Reading an Acidic Ridge: An Antibody Against a Halostagnicola DUF7344 Protein

The surface we are concerned with is a ridge on a small protein, where a helix ends, a short loop follows and a strand begins. It is crowded with acidic side chains, with a few greasy ones among them and some basic ones nearby. The protein is a DUF7344 domain-containing protein from the archaeon Halostagnicola, possibly only one domain of it. The binder is an antibody Fv, one heavy and one light variable domain. Everything here, structures and outcomes alike, was computed; nothing has been tested at the bench.

Target sequence: MSRETAYRLLSKSRRRHLLTLLFELEEESLETLGRKIAARETDESPSDVPERTYTRVVTALIHCHIPYLADYGLVDYDRETRTVTLETAARERFPFQTTEEQFFTSLAD

Starting antibody, heavy then light: VH: QVQLQESGPGLVAPSQSLSITCTVSGFPLSYYSVNWVRQPPGKGLEWLGMISGLGSTLYNSALKSRLSISKDNSKSQVFLKMNSLHTDDTARYYCARRRYKALLYWGQGTTLTVSS VL: DIVLTQSPASLSASVGETVTITCRASGNINGVLAWYQQKQGKSPQLLVYYASRLVDGVPSRFSGSGSGTQYSLKINSLQPEDFGSYYCQHAEDLTVTFGGGTKLEIK

Predicted starting complex, target first:
């Protein structure tokens, strides 16, 4: 994958948040990912996220961001279990991420 | 082929500390978490805690004050330490790797006996 | 902090019978439930994940079902090798919780 393609994949904060979570969790439900991402975007705890914000995030994940990352082999989405899994290829292309800032900083370089 | 193997002291006196090592192969510890589970004789399974690929730790809240989990990625080893042992800590100790929100790969376990 | 309650605690059945073991969660776990078999002196082995999916190589006489707070493991046509203990398990984020177990004895 080219450096230019990597910049495009990671141009959206929501995609960076998703990958950062999956690097720690390995795999997780769409609902939990949606709540955690919405919480980061609103600077709230996951339990305090408004339902409408959560719904907007989940909708964008399932219809836009997850399919886009899956097309590049970075994540896998199982529709039956509604679970997103980080693929080994993602770990090999982005070899170590401990925080969103480190992830984003590696892109800027 | 994912493999995990535990090794520990076997017998330890009360009030002392336990150290058990989990040696893994077939996967890098920098990518995947490892979980610790114990089972007292004739009793059920008790999750103790985990260390993530990135090094974050979580512990069973009932045991948190006595537990420490660490690892050495380059040696493919995970370490479980427990202080202030009681006879109630007598159990078989397992390390396991997570998949499908479950523990798919288990070590054979190592038995710890806490006795004078 | 989900609590899992298994029933029965022990069960005796004959070869060829069908048995059902249940696991009740203290709150909705959305199908994130696993079942394990543990034979005497051995490590637990995962049988079922996501409530109803069988691990490769597990005989089709095993099946899992349930939703919400109520889940079951069914074993059709019991075989002598099926005796042992059975555990349900839930995971939330990075934490893992086990049920209390069910001992299955074959007559």
């Amino acid at each position: 994958m080219s450096r230019e393609t990597a910049y495009r994949l990671l141009s959206k904060s929501r995609r960076r948040h998703l990958l950062t979570l999956l690097f720690e969790l390995e795999e997780e439900s769409l609902e939990t990912l949606g709540r955690k991402i919405a919480a980061r975007e609103t600077d709230e705890s996951p339990s305090d996220v408004p339902e409408r914000t959560y719904t907007r995030v989940v909708t964008a994940l399932i219809h836009c961001h997850i399919p886009y990352l899956a097309d590049y082999g970075l994540v896998d989405y199982d529709r039956e279990t509604r679970t997103v899994t980080l693929e080994t290829a993602a770990r090999e292309r982005f070899p170590f991420q401990t925080t969103e800032e480190q992830f984003f900083t590696s892109l800027a370089d | 082929q994912v493999q995990l193997q535990e090794s520990g002291p076997g017998l330890v006196a009360p009030s002392q500390s336990l150290s058990i090592t989990c040696t893994v192969s077939g996967f890098p510890l920098s990518y995947y978490s490892v979980n610790w589970v114990r089972q007292p004789p004739g009793k059920g399974l008790e999750w103790l805690g985990m260390i993530s690929g990135l090094g974050s730790t979580l512990y069973n809240s009932a045991l948190k004050s006595r537990l420490s989990i660490s690892k050495d990625n380059s040696k493919s080893q995970v370490f479980l330490k427990m202080n202030s042992l009681h006879t109630d800590d007598t159990a078989r100790y397992y390390c396991a790797r997570r998949r499908y929100k479950a523990l798919l790969y288990w070590g054979q376990g190592t038995t710890l006996t806490v006795s004078s | 902090d989900i609590v899992l309650t298994q029933s029965p605690a022990s069960l005796s059945a004959s070869v060829g019978e069908t048995v059902t073991i249940t696991c009740r969660a203290s709150g909705n776990i959305n199908g994130v439930l696993a079942w394990y078999q543990q034979k005497q002196g051995k490590s637990p082995q995962l049988l079922v994940y996501y409530a109803s999916r069988l691990v490769d190589g597990v005989p089709s006489r095993f099946s899992g079902s349930g939703s919400g707070t109520q889940y079951s493991l069914k074993i059709n046509s019991l075989q002598p090798e099926d005796f042992g203990s059975y555990y349900c398990q839930h995971a939330e984020d990075l934490t893992v919780t086990f049920g209390g177990g069910t001992k299955l004895e074959i007559k």

Residues were numbered sequentially along each chain, not by an antibody scheme.

In the starting model, the heavy chain covered most of the ridge. Its S33 hydrogen-bonded to target E26, S52 and S56 to target E24, and K101 formed a salt bridge with target E28. Heavy L54 lay against target F23 and its neighbours, and heavy Y31 sat on target R91. On the light chain, Y50 rested on target T81 and T83, R53 paired with target D78 and E80, D93 paired with target K36, and L94 touched target L25. That was our first baseline.

The first candidate carried two heavy-chain mutations, Y to R at position 100 and K to N at position 101. With both in place, binding was predicted to fall sharply, and the baseline stood. Y100 had held target E27 through its backbone, and K101 had paired with target E28. The variant's own placement was too uncertain to read. Asparagine has no charge, so a lost salt bridge may have contributed.

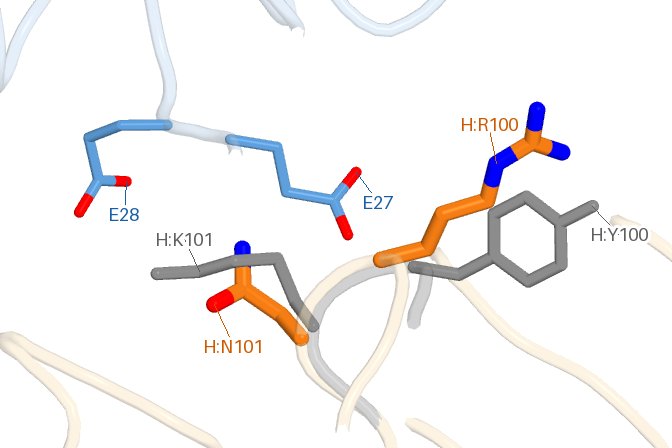
Heavy Y to R at position 100 and K to N at position 101, laid onto the earlier pose near target E27 and E28; old side chains are gray, new ones orange, target residues blue. The close-ups each come from a single predicted structure, whose polar contacts are dashed; the text follows the consensus of the predictions, so the two can differ.

Next came heavy K to E at position 101 with light Y to S at position 50 and light R to H at position 53. Under this variant, interaction with the target was predicted to be strongly disfavoured, so the baseline was kept. Again there was no reliable new pose. The old lysine had faced target E28, and a glutamate there would probably repel it, though the light-chain mutations could also have mattered.

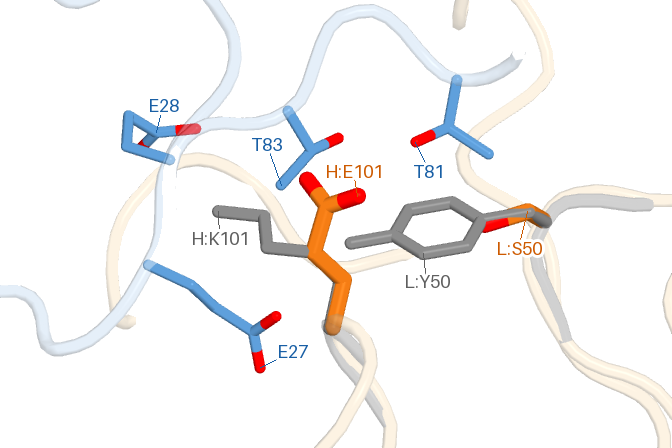
Heavy K to E at position 101 and light Y to S at position 50, laid onto the earlier pose near target E27, E28, T81 and T83.

The following candidate had heavy S to L at position 33 and heavy L to F at position 54. Scored against the baseline, its predicted binding was judged much worse, and it was set aside. S33 had bonded to target E26 through both side chain and backbone; L54 had covered target F23, E24 and the loop beyond. Leucine cannot replace the serine's side-chain hydrogen bond, a likely part of the loss, but the model gave no dependable new contacts.

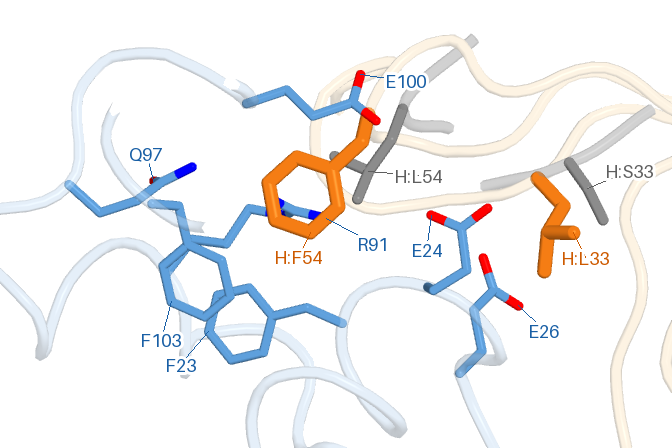
Heavy S to L at position 33 and L to F at position 54, near target F23, E24, E26, R91, Q97, E100 and F103.

Then we had heavy Y to F at position 100, light Y to H at position 50 and light R to Q at position 53. For this variant, binding probably deteriorated, and by a large margin in the prediction; the baseline remained. R53 had paired with target D78 and E80. Glutamine is neutral and cannot form those salt bridges, which may explain some of the drop. The new arrangement was not resolved with confidence.

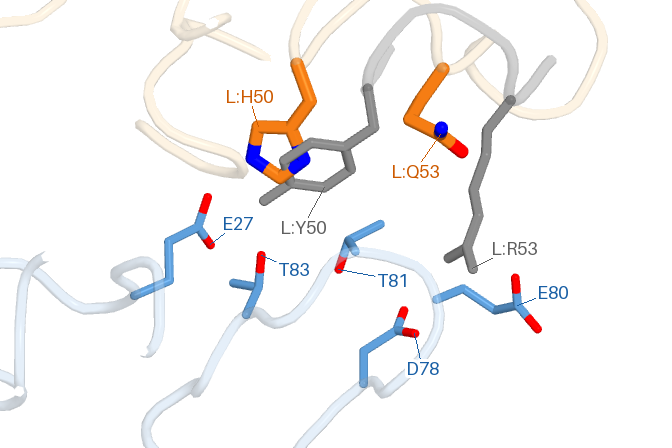
Light Y to H at position 50 and R to Q at position 53, near target E27, D78, E80, T81 and T83.

The next candidate combined heavy L to V at position 29, heavy R to K at position 98 and light D to E at position 93. The predicted effect on binding was positive, and this became the new baseline. Positions 29 and 98 had little or no contact before or after. Light E93 kept the salt bridge to target K36, touched target T32, and gained a backbone hydrogen bond to target E28. Glutamate's longer acidic side chain may have helped, but the three mutations were never separated. Elsewhere, heavy Y32 now met target E26, while light R53 lost its packing against target E80.

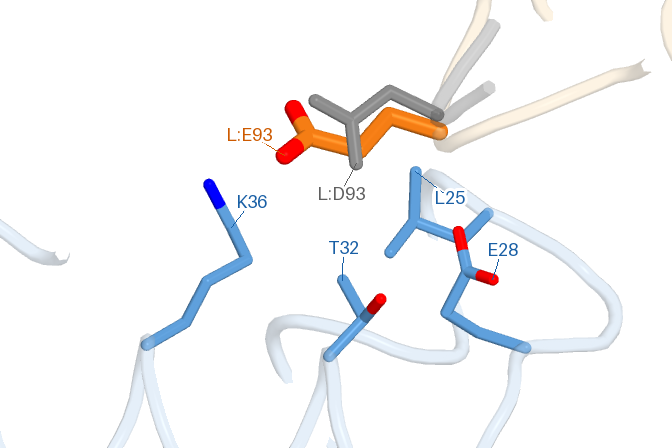
Light D to E at position 93, near target L25, E28, T32 and K36.

On that baseline came heavy Y to L at position 31, light Y to H at position 50 and light E to L at position 93. With these in place, predicted binding stayed about level, and the baseline was not replaced. L31 kept the backbone bond to target R91 and also reached target E92. H50 still rested on target T81 and T83 but lost a hydrogen bond to T83. L93 gave up the salt bridge with target K36 and gained contact with target L25. Greasy contact may have offset the lost charge pairing.

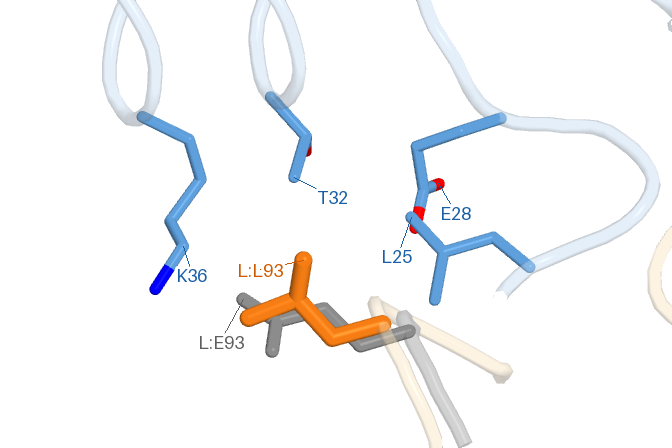
Light E to L at position 93, near target L25, E28, T32 and K36.

The next pair was heavy S to W at position 30 and heavy Y to H at position 32. Under this variant, interaction was predicted to be strongly disfavoured, and the baseline stood. Yet the contacts looked richer: W30 lay on target F96, H32 hydrogen-bonded to target E26 and touched target R91, and the side chain of heavy Y31 bonded to the backbone of R91. The contacts do not explain this result.

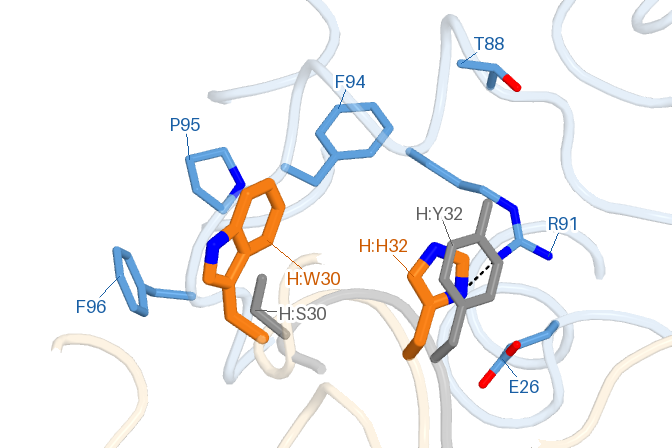
Heavy S to W at position 30 and Y to H at position 32, near target E26, T88, R91, F94, P95 and F96.

After that came heavy Y to K at position 31, heavy S to L at position 56 and light E to D at position 93. Scored against the baseline, the variant was judged far worse in predicted binding and was dropped. Y31 had sat against target R91, where a lysine would bring like charge, a plausible penalty. S56 had hydrogen-bonded to target E24, which leucine's side chain cannot do. No trustworthy pose showed what replaced these contacts.

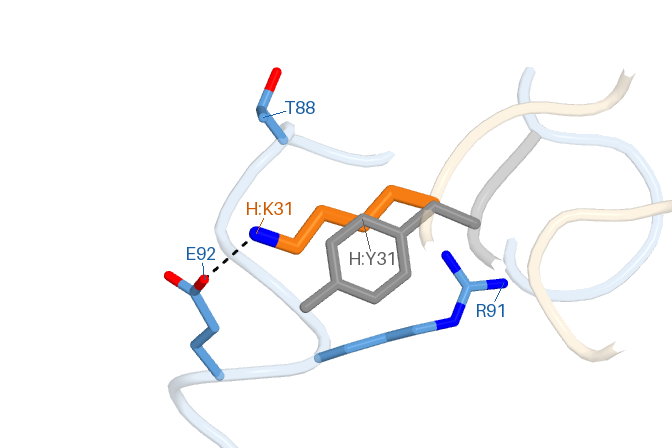
Heavy Y to K at position 31, near target T88, R91 and E92.

The next candidate paired heavy S to K at position 52 with light E to H at position 93. Binding probably deteriorated, with a large predicted drop, so nothing was carried forward. S52 had bonded to target E24 and E93 had paired with target K36. Losing the acid at 93 is not a sufficient explanation, since leucine there had been part of a level result. With no settled pose, the cause stayed open.

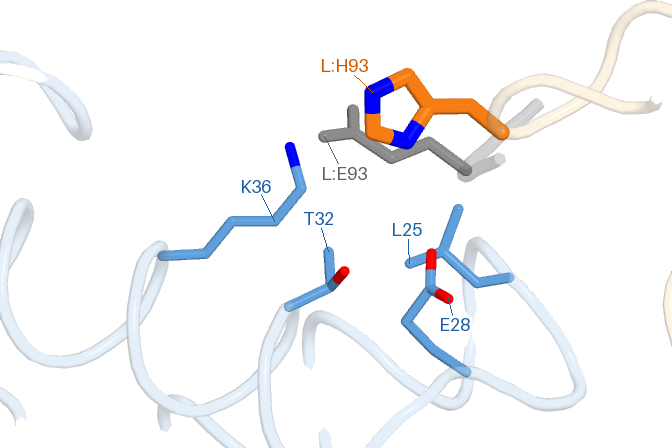
Light E to H at position 93, near target L25, E28, T32 and K36.

Then followed heavy S to T at position 56 and heavy R to K at position 99. The effect on binding was predicted to be positive, and this variant became the baseline. T56 kept the hydrogen bond to target E24 and added packing against it; K99 lost only a marginal contact with target E27. Threonine keeps the hydroxyl and adds a methyl group, which may have helped, though the pair was not split.

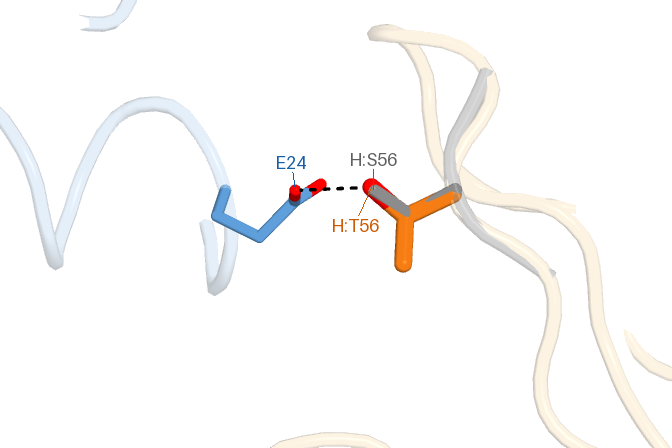
Heavy S to T at position 56, near target E24.

The next candidate brought heavy L to S at position 54, heavy T to L at position 56 and light L to Y at position 94. With these in place, binding was predicted to fall sharply, and the baseline was retained. S54 bonded to target E24 but gave up target F23 and T98, and L56 lost its bond to E24. Y94 gained a bond to E24 and kept target L25. Light E93 also lost its backbone bond to target E28, and heavy K101 its contact with target E27. Small, polar serine was probably a poor substitute beside F23.

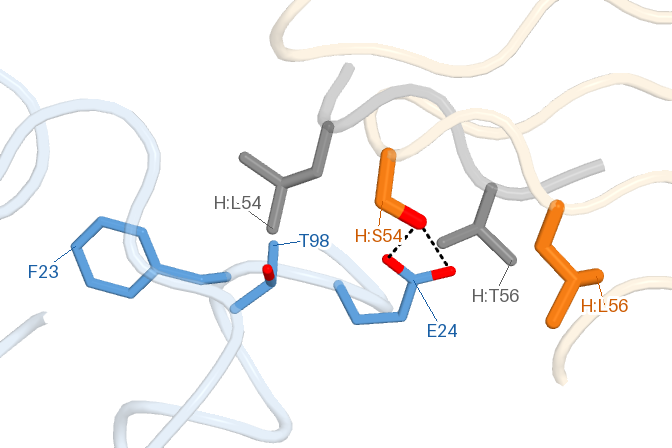
Heavy L to S at position 54 and T to L at position 56, near target F23, E24 and T98.

Next were heavy Y to D at position 31, heavy L to H at position 54 and light Y to T at position 50. Under this variant, interaction was predicted to be strongly disfavoured; the baseline held. L54 had covered target F23, E24 and T98, and Y50 had bonded to target E27 and rested on T81 and T83. Histidine is more polar than leucine, perhaps a disadvantage against F23. The new pose was too uncertain to say more.

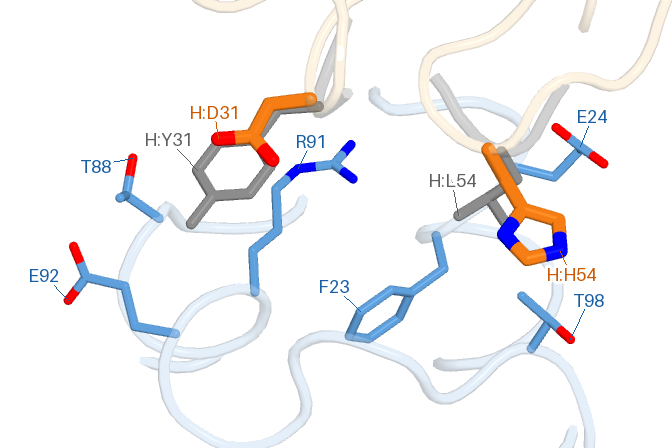
Heavy Y to D at position 31 and L to H at position 54, laid onto the earlier pose near target F23, E24, T88, R91, E92 and T98.

The following candidate carried heavy L to K at position 58, heavy K to Y at position 98 and heavy Y to H at position 100. Scored against the baseline, its predicted binding was judged better, and it took over as baseline. K58 touched nothing, Y98 only grazed target L25 and E26, and H100 made a backbone hydrogen bond to target E27. Heavy K101 now packed against target E28 and light L94 against E24, but heavy Y32 lost E26 and light E93 its backbone bond to E28. With gains and losses mixed, the contacts give no clear reason.

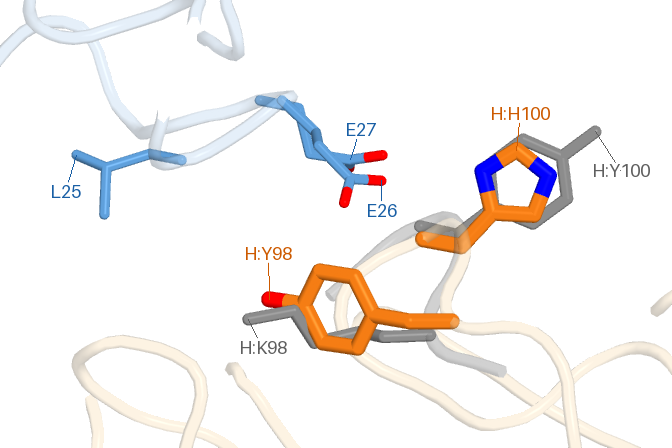
Heavy K to Y at position 98 and Y to H at position 100, near target L25, E26 and E27.

Then came heavy S to Y at position 33, light E to Q at position 93 and light L to R at position 94. For this variant, binding probably deteriorated, again by a large predicted margin, and the baseline stayed. S33 had bonded to target E26, E93 had paired with target K36, and L94 had touched target E24 and L25. Tyrosine is far bulkier than serine and may not have fitted there, but no firm pose confirmed it.

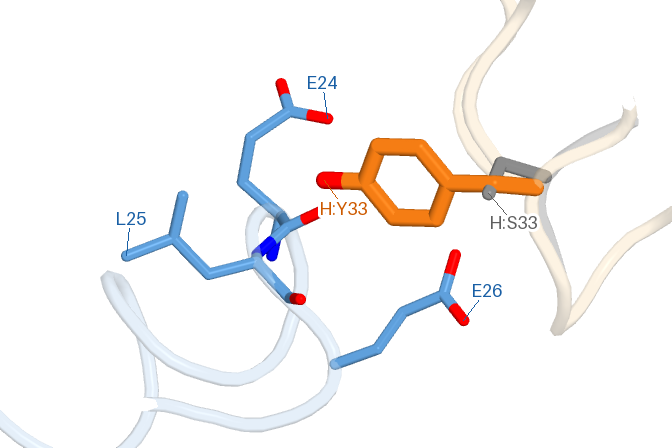
Heavy S to Y at position 33, laid onto the earlier pose near target E24, L25 and E26.

Another candidate changed three heavy positions: Y to W at 31, S to A at 33 and S to F at 52. The predicted effect on binding was strongly negative, and the baseline was unchanged. Y31 had touched target T88, R91 and E92, while the serines had bonded to target E26 and E24. Neither alanine nor phenylalanine has a hydroxyl to restore those side-chain bonds, a likely contributor. The variant's contacts could not be read reliably.

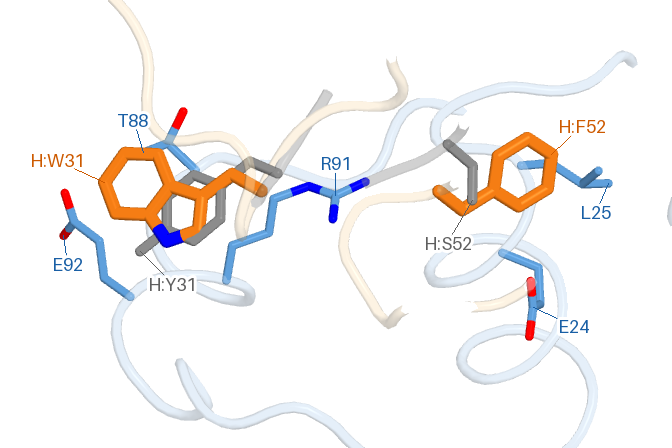
Heavy Y to W at position 31 and S to F at position 52, near target E24, L25, T88, R91 and E92.

Finally, we had heavy L to F at position 54 and light Y to I at position 50. With both in place, binding was predicted to fall sharply, so the baseline stood. F54 kept target F23 and T98 and added Q97; I50 kept T81 but lost the bond to target E27, as isoleucine's side chain cannot hydrogen-bond. Heavy S52 and T56 also lost their bonds to target E24, and light L94 its contact there. Those polar losses probably outweighed the extra packing.

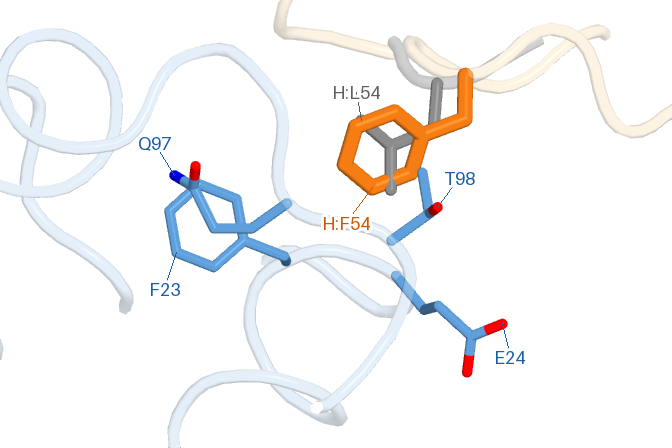
Heavy L to F at position 54, near target F23, E24, Q97 and T98.

The overall best was therefore the candidate with heavy K58, Y98 and H100, built on the earlier accepted mutations. It was predicted to bind far better than the starting antibody.

Final antibody, heavy then light: VH: QVQLQESGPGLVAPSQSLSITCTVSGFPVSYYSVNWVRQPPGKGLEWLGMISGLGTTKYNSALKSRLSISKDNSKSQVFLKMNSLHTDDTARYYCARYKHKALLYWGQGTTLTVSS VL: DIVLTQSPASLSASVGETVTITCRASGNINGVLAWYQQKQGKSPQLLVYYASRLVDGVPSRFSGSGSGTQYSLKINSLQPEDFGSYYCQHAEELTVTFGGGTKLEIK

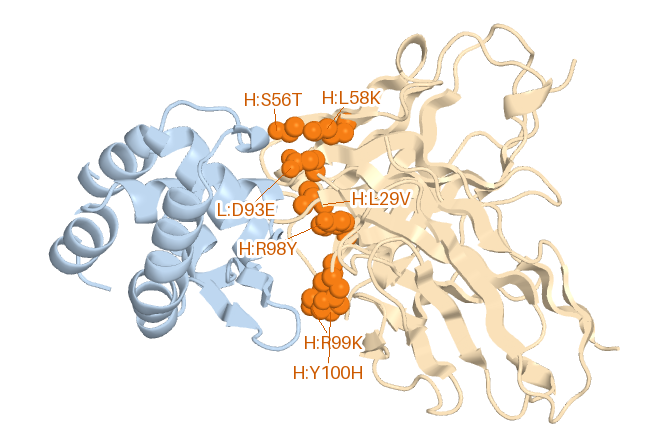
The whole final complex, target pale blue and binder pale orange, with side chains that differ from the start as orange spheres.

So what does this target want from a binder? The predictions favour small hydroxyl side chains where the heavy chain meets the acidic ridge: serine at 33 for target E26, serine at 52 and threonine at 56 for target E24. Every replacement tried at 33 or 52 came in a losing combination, as did leucine at 56. They favour leucine at heavy 54 against target F23; phenylalanine, serine and histidine all appeared only in losing sets. They also favour a basic residue at heavy 101 facing target E28, and arginine at light 53 facing D78 and E80.

Other positions were more forgiving. Tyrosine at heavy 31 suited the patch around target R91, though leucine was part of a level result; lysine, aspartate and tryptophan fared badly in company. At light 50, tyrosine offered both packing and a hydrogen bond, and histidine was seen in one level and one losing set. At light 93, glutamate matched target K36, but leucine was also tolerated in one combination. Heavy 100 accepted tyrosine or histidine, its contact coming mainly from the backbone. Light 94 looked best left as leucine beside target L25.

What the predictions advise against is acid facing the ridge's glutamates, added positive charge beside R91, and greasy side chains where a hydroxyl holds E24 or E26. Because mutations nearly always came in groups, these are leanings rather than rules, and single changes would be the way to test them.